The target was the addiction module toxin RelE from Bacteria candidate phyla, or possibly one domain of it.

Target sequence: MKFIYTKGFQKSFEKLSPKQQSQVENTLKKFALDPLNIMLKNHALHGKLTGFRAIKAANDLRIVFREEQGYIFVVLINVGTHNQIY

The starting design was a 90-residue minibinder: QPLSLNEEAQIRFIEGTVEFLLSGVAKDINVTVKSKGKGKFEMTLTVDGKTYTFEFTIDSTAKDIIKALKARGIKVNEEFSKFILKAEEQ

The two are predicted to dock like this:
Amino acid sequence: MKFIYTKGFQKSFEKLSPKQQSQVENTLKKFALDPLNIMLKNHALHGKLTGFRAIKAANDLRIVFREEQGYIFVVLINVGTHNQIY
Amino acid sequence: QPLSLNEEAQIRFIEGTVEFLLSGVAKDINVTVKSKGKGKFEMTLTVDGKTYTFEFTIDSTAKDIIKALKARGIKVNEEFSKFILKAEEQ
């Protein structure tokens, strides 16, 4: 699995605390091992975010992404809290 | 001849990885990657007024990209380098 880091993800990630950045790192490691791990709560998004998916990095921390080619490539779109994402 | 989906994705992967690695440590970053055919790619990187040319392949990883930048003495964001390596490791 290769991650495609977008500018949107990059800017949002830079604003996270060191703890939140570590949570994202650990989450992406688990995601790369098994993108369908039930604990990640991988689900499709709707409305203005239709075509994207999200996984849970922490209680109020989500990673927005789009998979390509059966998770060979994962485009990282955004990261943040519920209010920052939705 | 048009690029395959895999070739287009590899270009975006290389460009995005380099831009993330240079975030906060370099200015006036310009990254362009083009296919040379047969799974080969040429990256042109302009950073801090200097232009570099790199060769990558369809199989190149984030580790390969980091190694290539450092071999040229290009300063990378070490926190983001560690993040990328850990996020993409098994």

The site spanned target strand residues, including K2 to Y5, E68 and F73, loop residue Q69, and a helical surface including Q10, F13, E14, E25 and L28. The binder met it with helices 1 and 3 and nearby loops. Each step altered the incumbent, the best design so far, and was compared with it. The structures and binding effects, however believable, were predicted and not measured.

## Step 1: F13L

Binder F13, in helix 1, lay against target K2. With leucine there, computed binding went down sharply, and the variant could not be placed reliably. A broad aromatic face probably covered the lysine's long hydrocarbon stem better than an aliphatic side chain could.

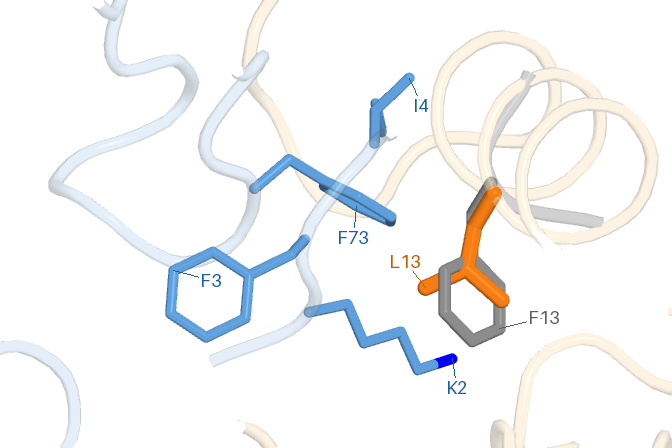
F13L beside target K2, F3, I4 and F73, with the old side chain gray, the new one orange and target residues blue. In every panel, a dashed line is a polar contact in that particular model; some don't hold up in repeat predictions, and the text doesn't count them.

## Step 2: F83M

Binder F83, in helix 3, nestled among target Y5, F13, V24, E25 and L28. Methionine sent computed binding far down and left the binding mode uncertain. Although also hydrophobic, it is slender and flexible, and this mostly nonpolar patch seemed to need phenylalanine's particular shape.

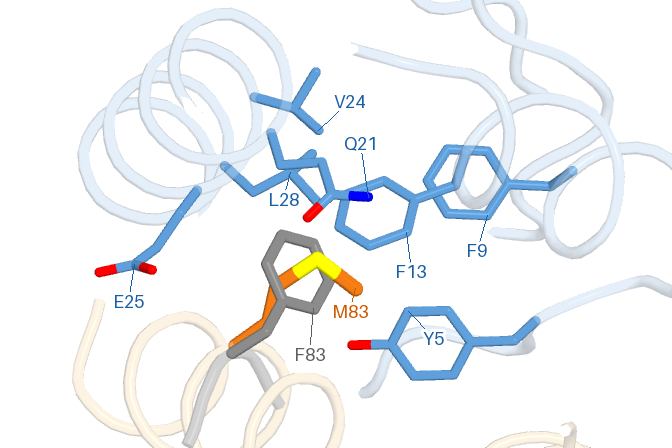
F83M with target Y5, F13, V24, E25 and L28.

## Step 3: F20L

In helix 1, binder F20 rested against target Y5, Q10 and F13. Computed binding fell steeply on substitution with leucine, and no dependable arrangement emerged. The smaller residue likely could not reproduce the ring's fit against the target's aromatics.

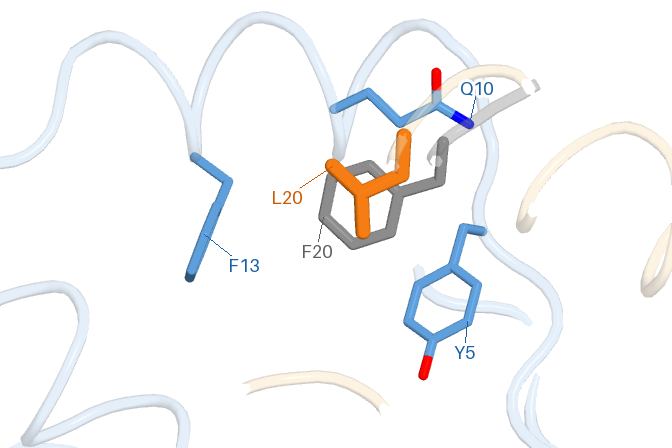
F20L with target Y5, Q10 and F13.

## Step 4: D59G

Binder loop residue D59 only grazed target K2. Glycine brought a large drop in computed binding, with no trustworthy placement. So faint a contact did not explain this. Binder I58 and S60 made backbone hydrogen bonds to that lysine, however, and glycine may have loosened the loop holding them.

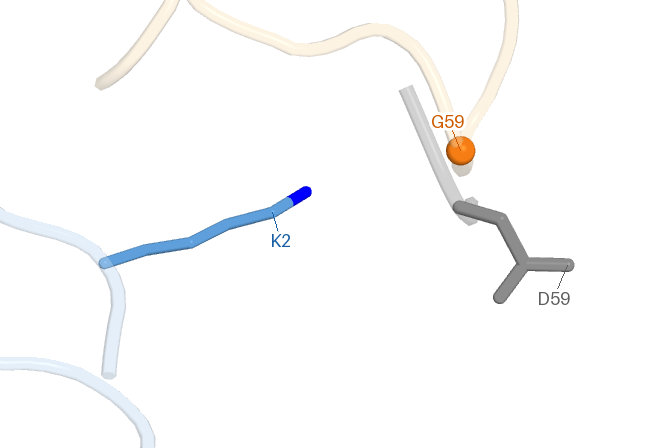
D59G beside target K2.

## Step 5: S23Y

Binder S23, in a loop, hydrogen-bonded to target E14. When it became tyrosine, computed binding went down. The binder adopted a different orientation, with Y23 against target Q69 and F73. The bulky, rigid ring perhaps suited the polar surface around target E14 poorly.

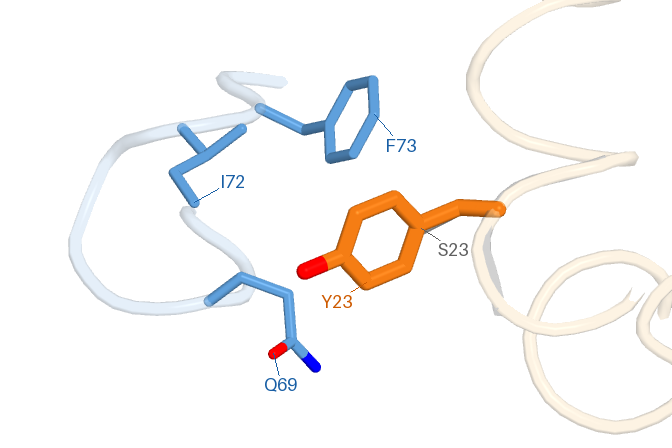
S23Y with target Q69, I72 and F73.

## Step 6: K86S

Binder K86, in helix 3, leaned on target E25 and formed a salt bridge with it. Serine raised computed binding greatly, and this variant became the incumbent. S86 stayed against target E25 and hydrogen-bonded to it, while binder Q90 gained contact with target L33. Exposed salt bridges often contribute little, and the shorter side chain may have let the binder's end settle closer.

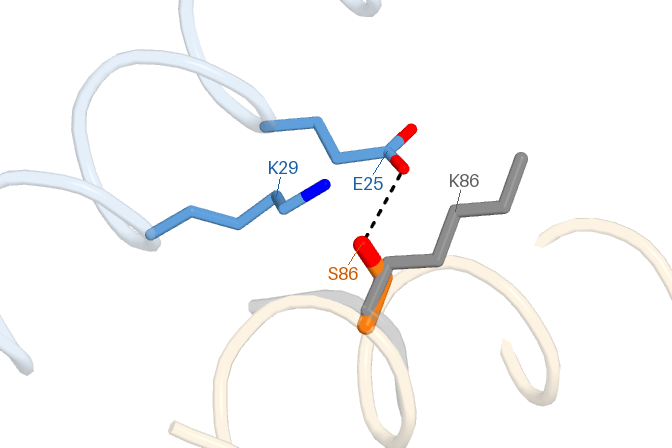
K86S with target E25 and K29.

## Step 7: F13M

Methionine next replaced binder F13, the ring against target K2. Computed binding went down a long way. M13 met target Y5 instead, and binder A87 and Q90 lost their contacts with target F3 and L33, respectively. Taken with F13L, this suggested that hydrophobicity alone was insufficient here.

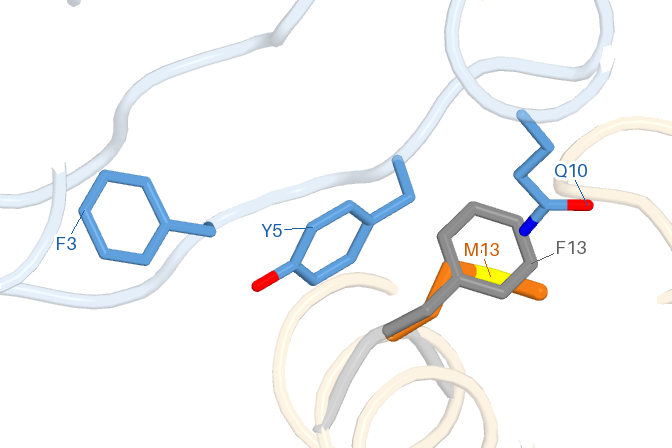
F13M with target F3, Y5 and Q10.

## Step 8: A9L

Binder A9, in helix 1, touched target F73. Leucine left computed binding about level, so the incumbent stayed. The binder sat differently, however, with L9 against target Q10 and F13. Similar predicted binding could evidently conceal quite different interfaces.

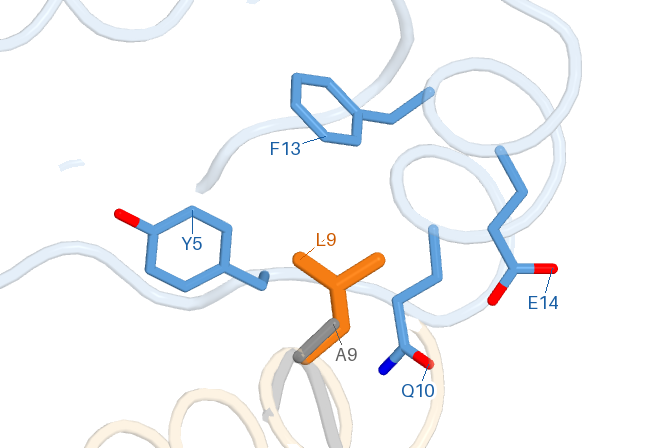
A9L with target Y5, Q10, F13 and E14.

## Step 9: S23R

Binder S23, the loop residue hydrogen-bonded to target E14, was changed to arginine. Computed binding went up, and S23R joined K86S in the incumbent. R23 lay along target Q10, K11 and E14 and formed a salt bridge with the glutamate. Unlike tyrosine, arginine offered flexible reach and a complementary charge, which likely explained the gain.

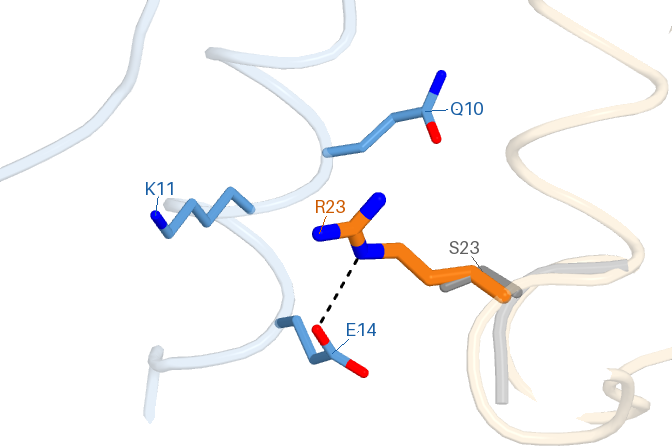
S23R with target Q10, K11 and E14.

## Step 10: G16N

Binder G16, in helix 1, made a backbone hydrogen bond to target Q10. Computed binding was much lower with asparagine. The binder shifted, bringing N16 against target I4; binder N6 lost its hydrogen bond to target Q69, and binder R23 no longer lay along target K11 and E14. Glycine's lack of a side chain probably allowed the helix its close approach.

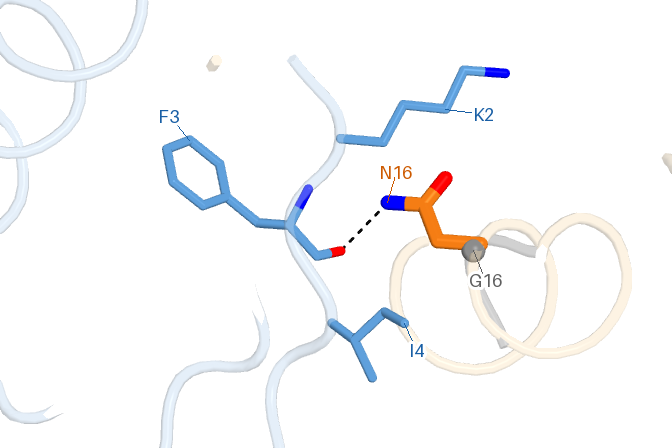
G16N with target K2, F3 and I4.

## Step 11: I84F

Binder I84, in helix 3, sat against target Y5. Substituting phenylalanine drove computed binding down heavily, and the complex had no convincing geometry. The ring may have been too large for a space that isoleucine already filled.

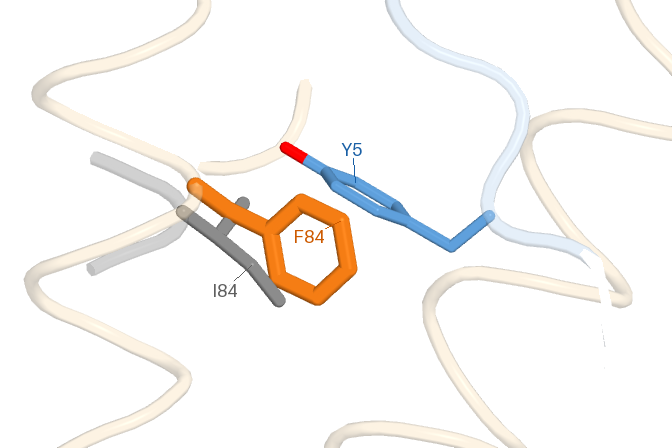
I84F beside target Y5.

## Step 12: A9D

Aspartate took the place of binder A9, next to target F73. The result was a large fall in computed binding. The binder slid, placing its D9 against target I4, its L5 against target I4 and F73, and its R23 against target F13. Meanwhile binder N6 lost its bond to target Q69, and binder G16 and F20 lost contacts with target Q10. Since leucine had been tolerated, the likely problem was charge on a nonpolar surface.

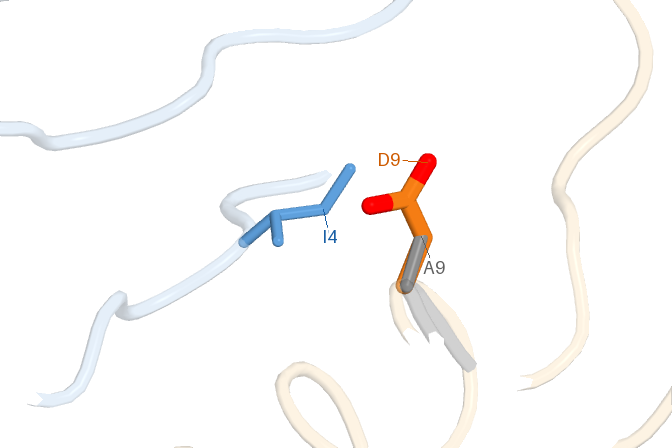
A9D beside target I4.

## Step 13: Q10K

Binder Q10, in helix 1, hydrogen-bonded to target K2. With lysine, computed binding dropped severely, and the binder's position became unreliable. The substitution removed a hydrogen-bond acceptor and brought a positive charge near the target's lysine; either could have been responsible.

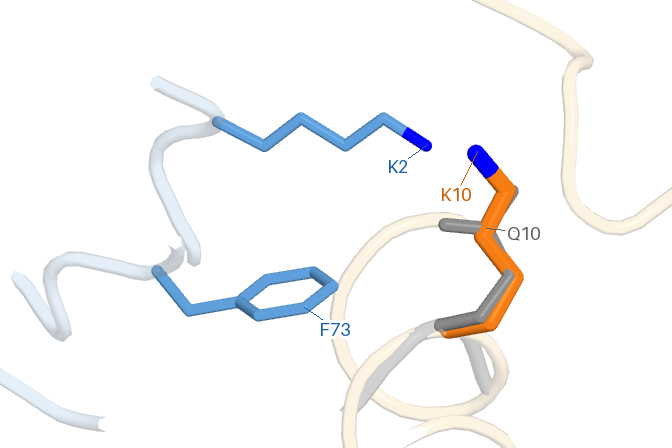
Q10K with target K2 and F73.

## Step 14: N6E

Binder N6, early in helix 1, hydrogen-bonded to target Q69. Glutamate moved computed binding up, and the substitution was carried forward with K86S and S23R. E6 merely brushed target Q69 and F73, but binder L5 gained a backbone hydrogen bond to target Q69. The benefit may therefore have been indirect, through a small adjustment at the start of the helix.

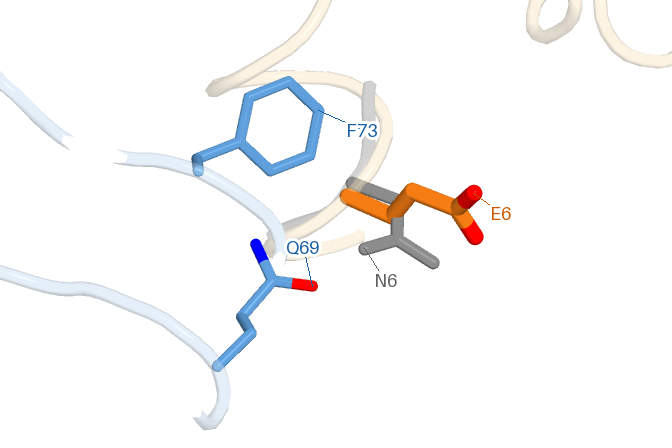
N6E with target Q69 and F73.

## Step 15: A87I

Binder A87, in helix 3, contacted target F3 and L28. Computed binding held roughly steady with isoleucine, which was not kept. I87 retained those partners and also reached target Y5 and E25, but binder F83 lost touch with target Y5 and L28. The larger residue appeared to gain surface at its neighbor's expense.

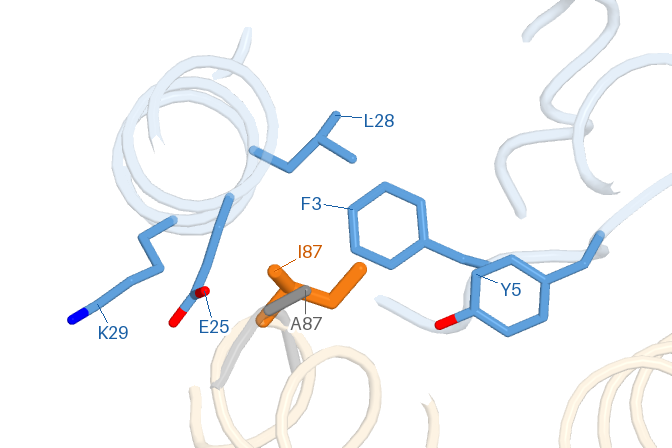
A87I with target F3, Y5, E25 and L28.

## Step 16: A9L

Leucine was tried again in place of binder A9, against target F73, now in the incumbent carrying S23R and N6E. Computed binding was essentially unchanged, and alanine remained. L9 touched target I4, E68, Q69 and F73. The likely offsets were the loss of binder L5's backbone bond to target Q69, binder R12's salt bridge with target E68, and binder F20's contact with target F9.

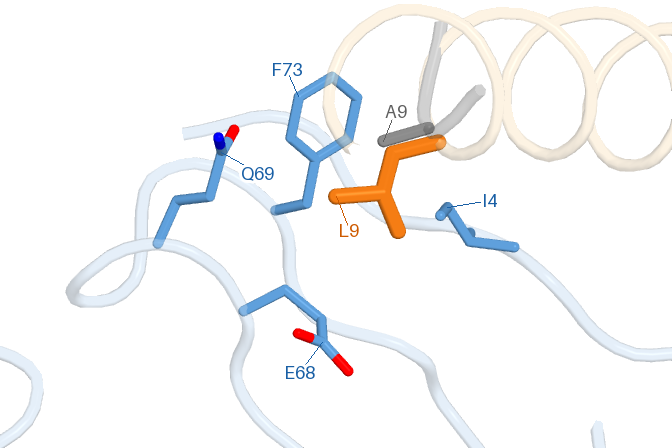
A9L with target I4, E68, Q69 and F73.

## Step 17: E79K

Binder E79, in helix 3, had no persistent partner on the target. Reversing its charge with lysine made no real difference to computed binding, so the incumbent stood. K79 hydrogen-bonded to target Q21, while binder F20 lost contact with target F9. A bond at the interface's edge, in competition with water, was probably worth little.

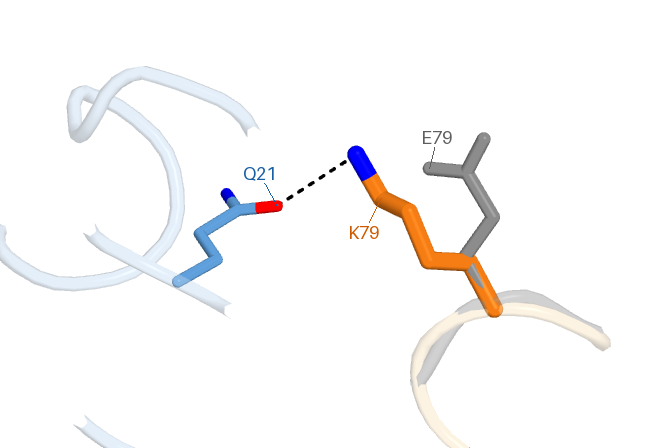
E79K beside target Q21.

## Step 18: F83Y

Tyrosine added a hydroxyl to binder F83, the ring among target Y5, F13, V24, E25 and L28. Computed binding went down markedly. Y83 touched target F13, Q21 and E25 and hydrogen-bonded to Q21, abandoning the rest of the patch. Binder A87 lost target L28, and binder E88 lost both its contact with target F3 and its hydrogen bond to target Y5. The hydroxyl probably drew the ring out of its nonpolar seat.

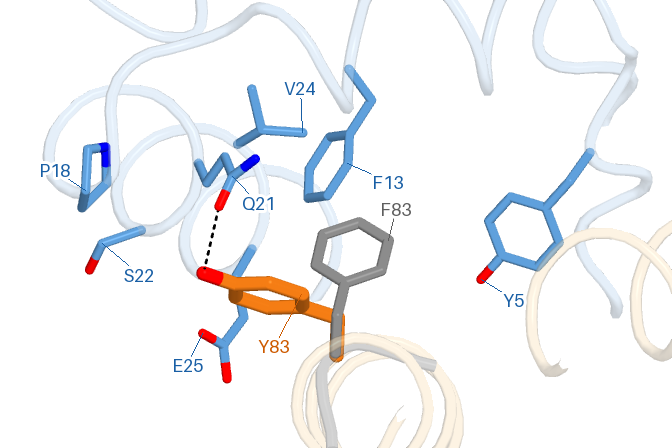
F83Y with target Y5, F13, Q21, V24 and E25.

## The resulting design

The best design carried N6E, S23R and K86S. Its computed binding was far above that of the starting design, and its interface was predicted with confidence.

Final sequence: QPLSLEEEAQIRFIEGTVEFLLRGVAKDINVTVKSKGKGKFEMTLTVDGKTYTFEFTIDSTAKDIIKALKARGIKVNEEFSKFILSAEEQ

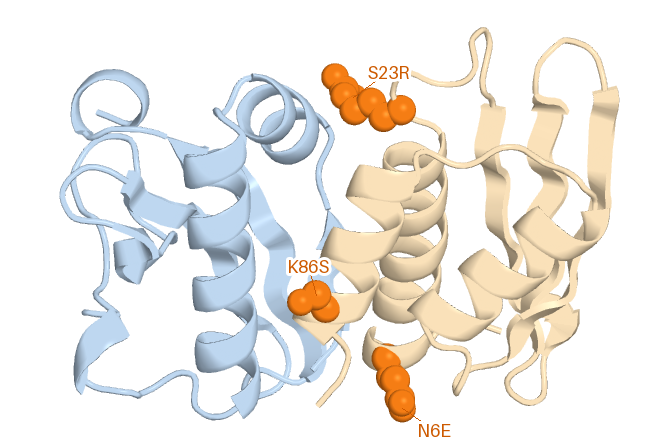
The whole final complex, with the target pale blue, the binder pale orange and the side chains that differ from the start as orange spheres.

## What the target wanted

The predictions favored a core of binder phenylalanines: F13 against target K2, F20 against target Y5, F9, Q10 and F13, and F83 in the patch formed by target Y5, F13, V24, E25 and L28. Aliphatic replacements lowered computed binding at each, as did tyrosine at 83. Binder F80 also touched the target but was never varied.

Around that core, the predictions favored close fit: glycine at binder position 16, isoleucine over phenylalanine at 84, and nonpolar residues at 9 and 87, where extra bulk brought no gain. Near target K2, they favored keeping binder Q10 and the loop around D59.

The predicted gains came from polar positions at the rim of the binder's interface: arginine at 23 to pair with target E14, a short serine at 86 to bond with target E25, and glutamate at 6 near target Q69. The choices to avoid were a negative charge at 9, a positive charge at 10, glycine at 59, tyrosine at 23, and any new contact that pulled the core rings from their places.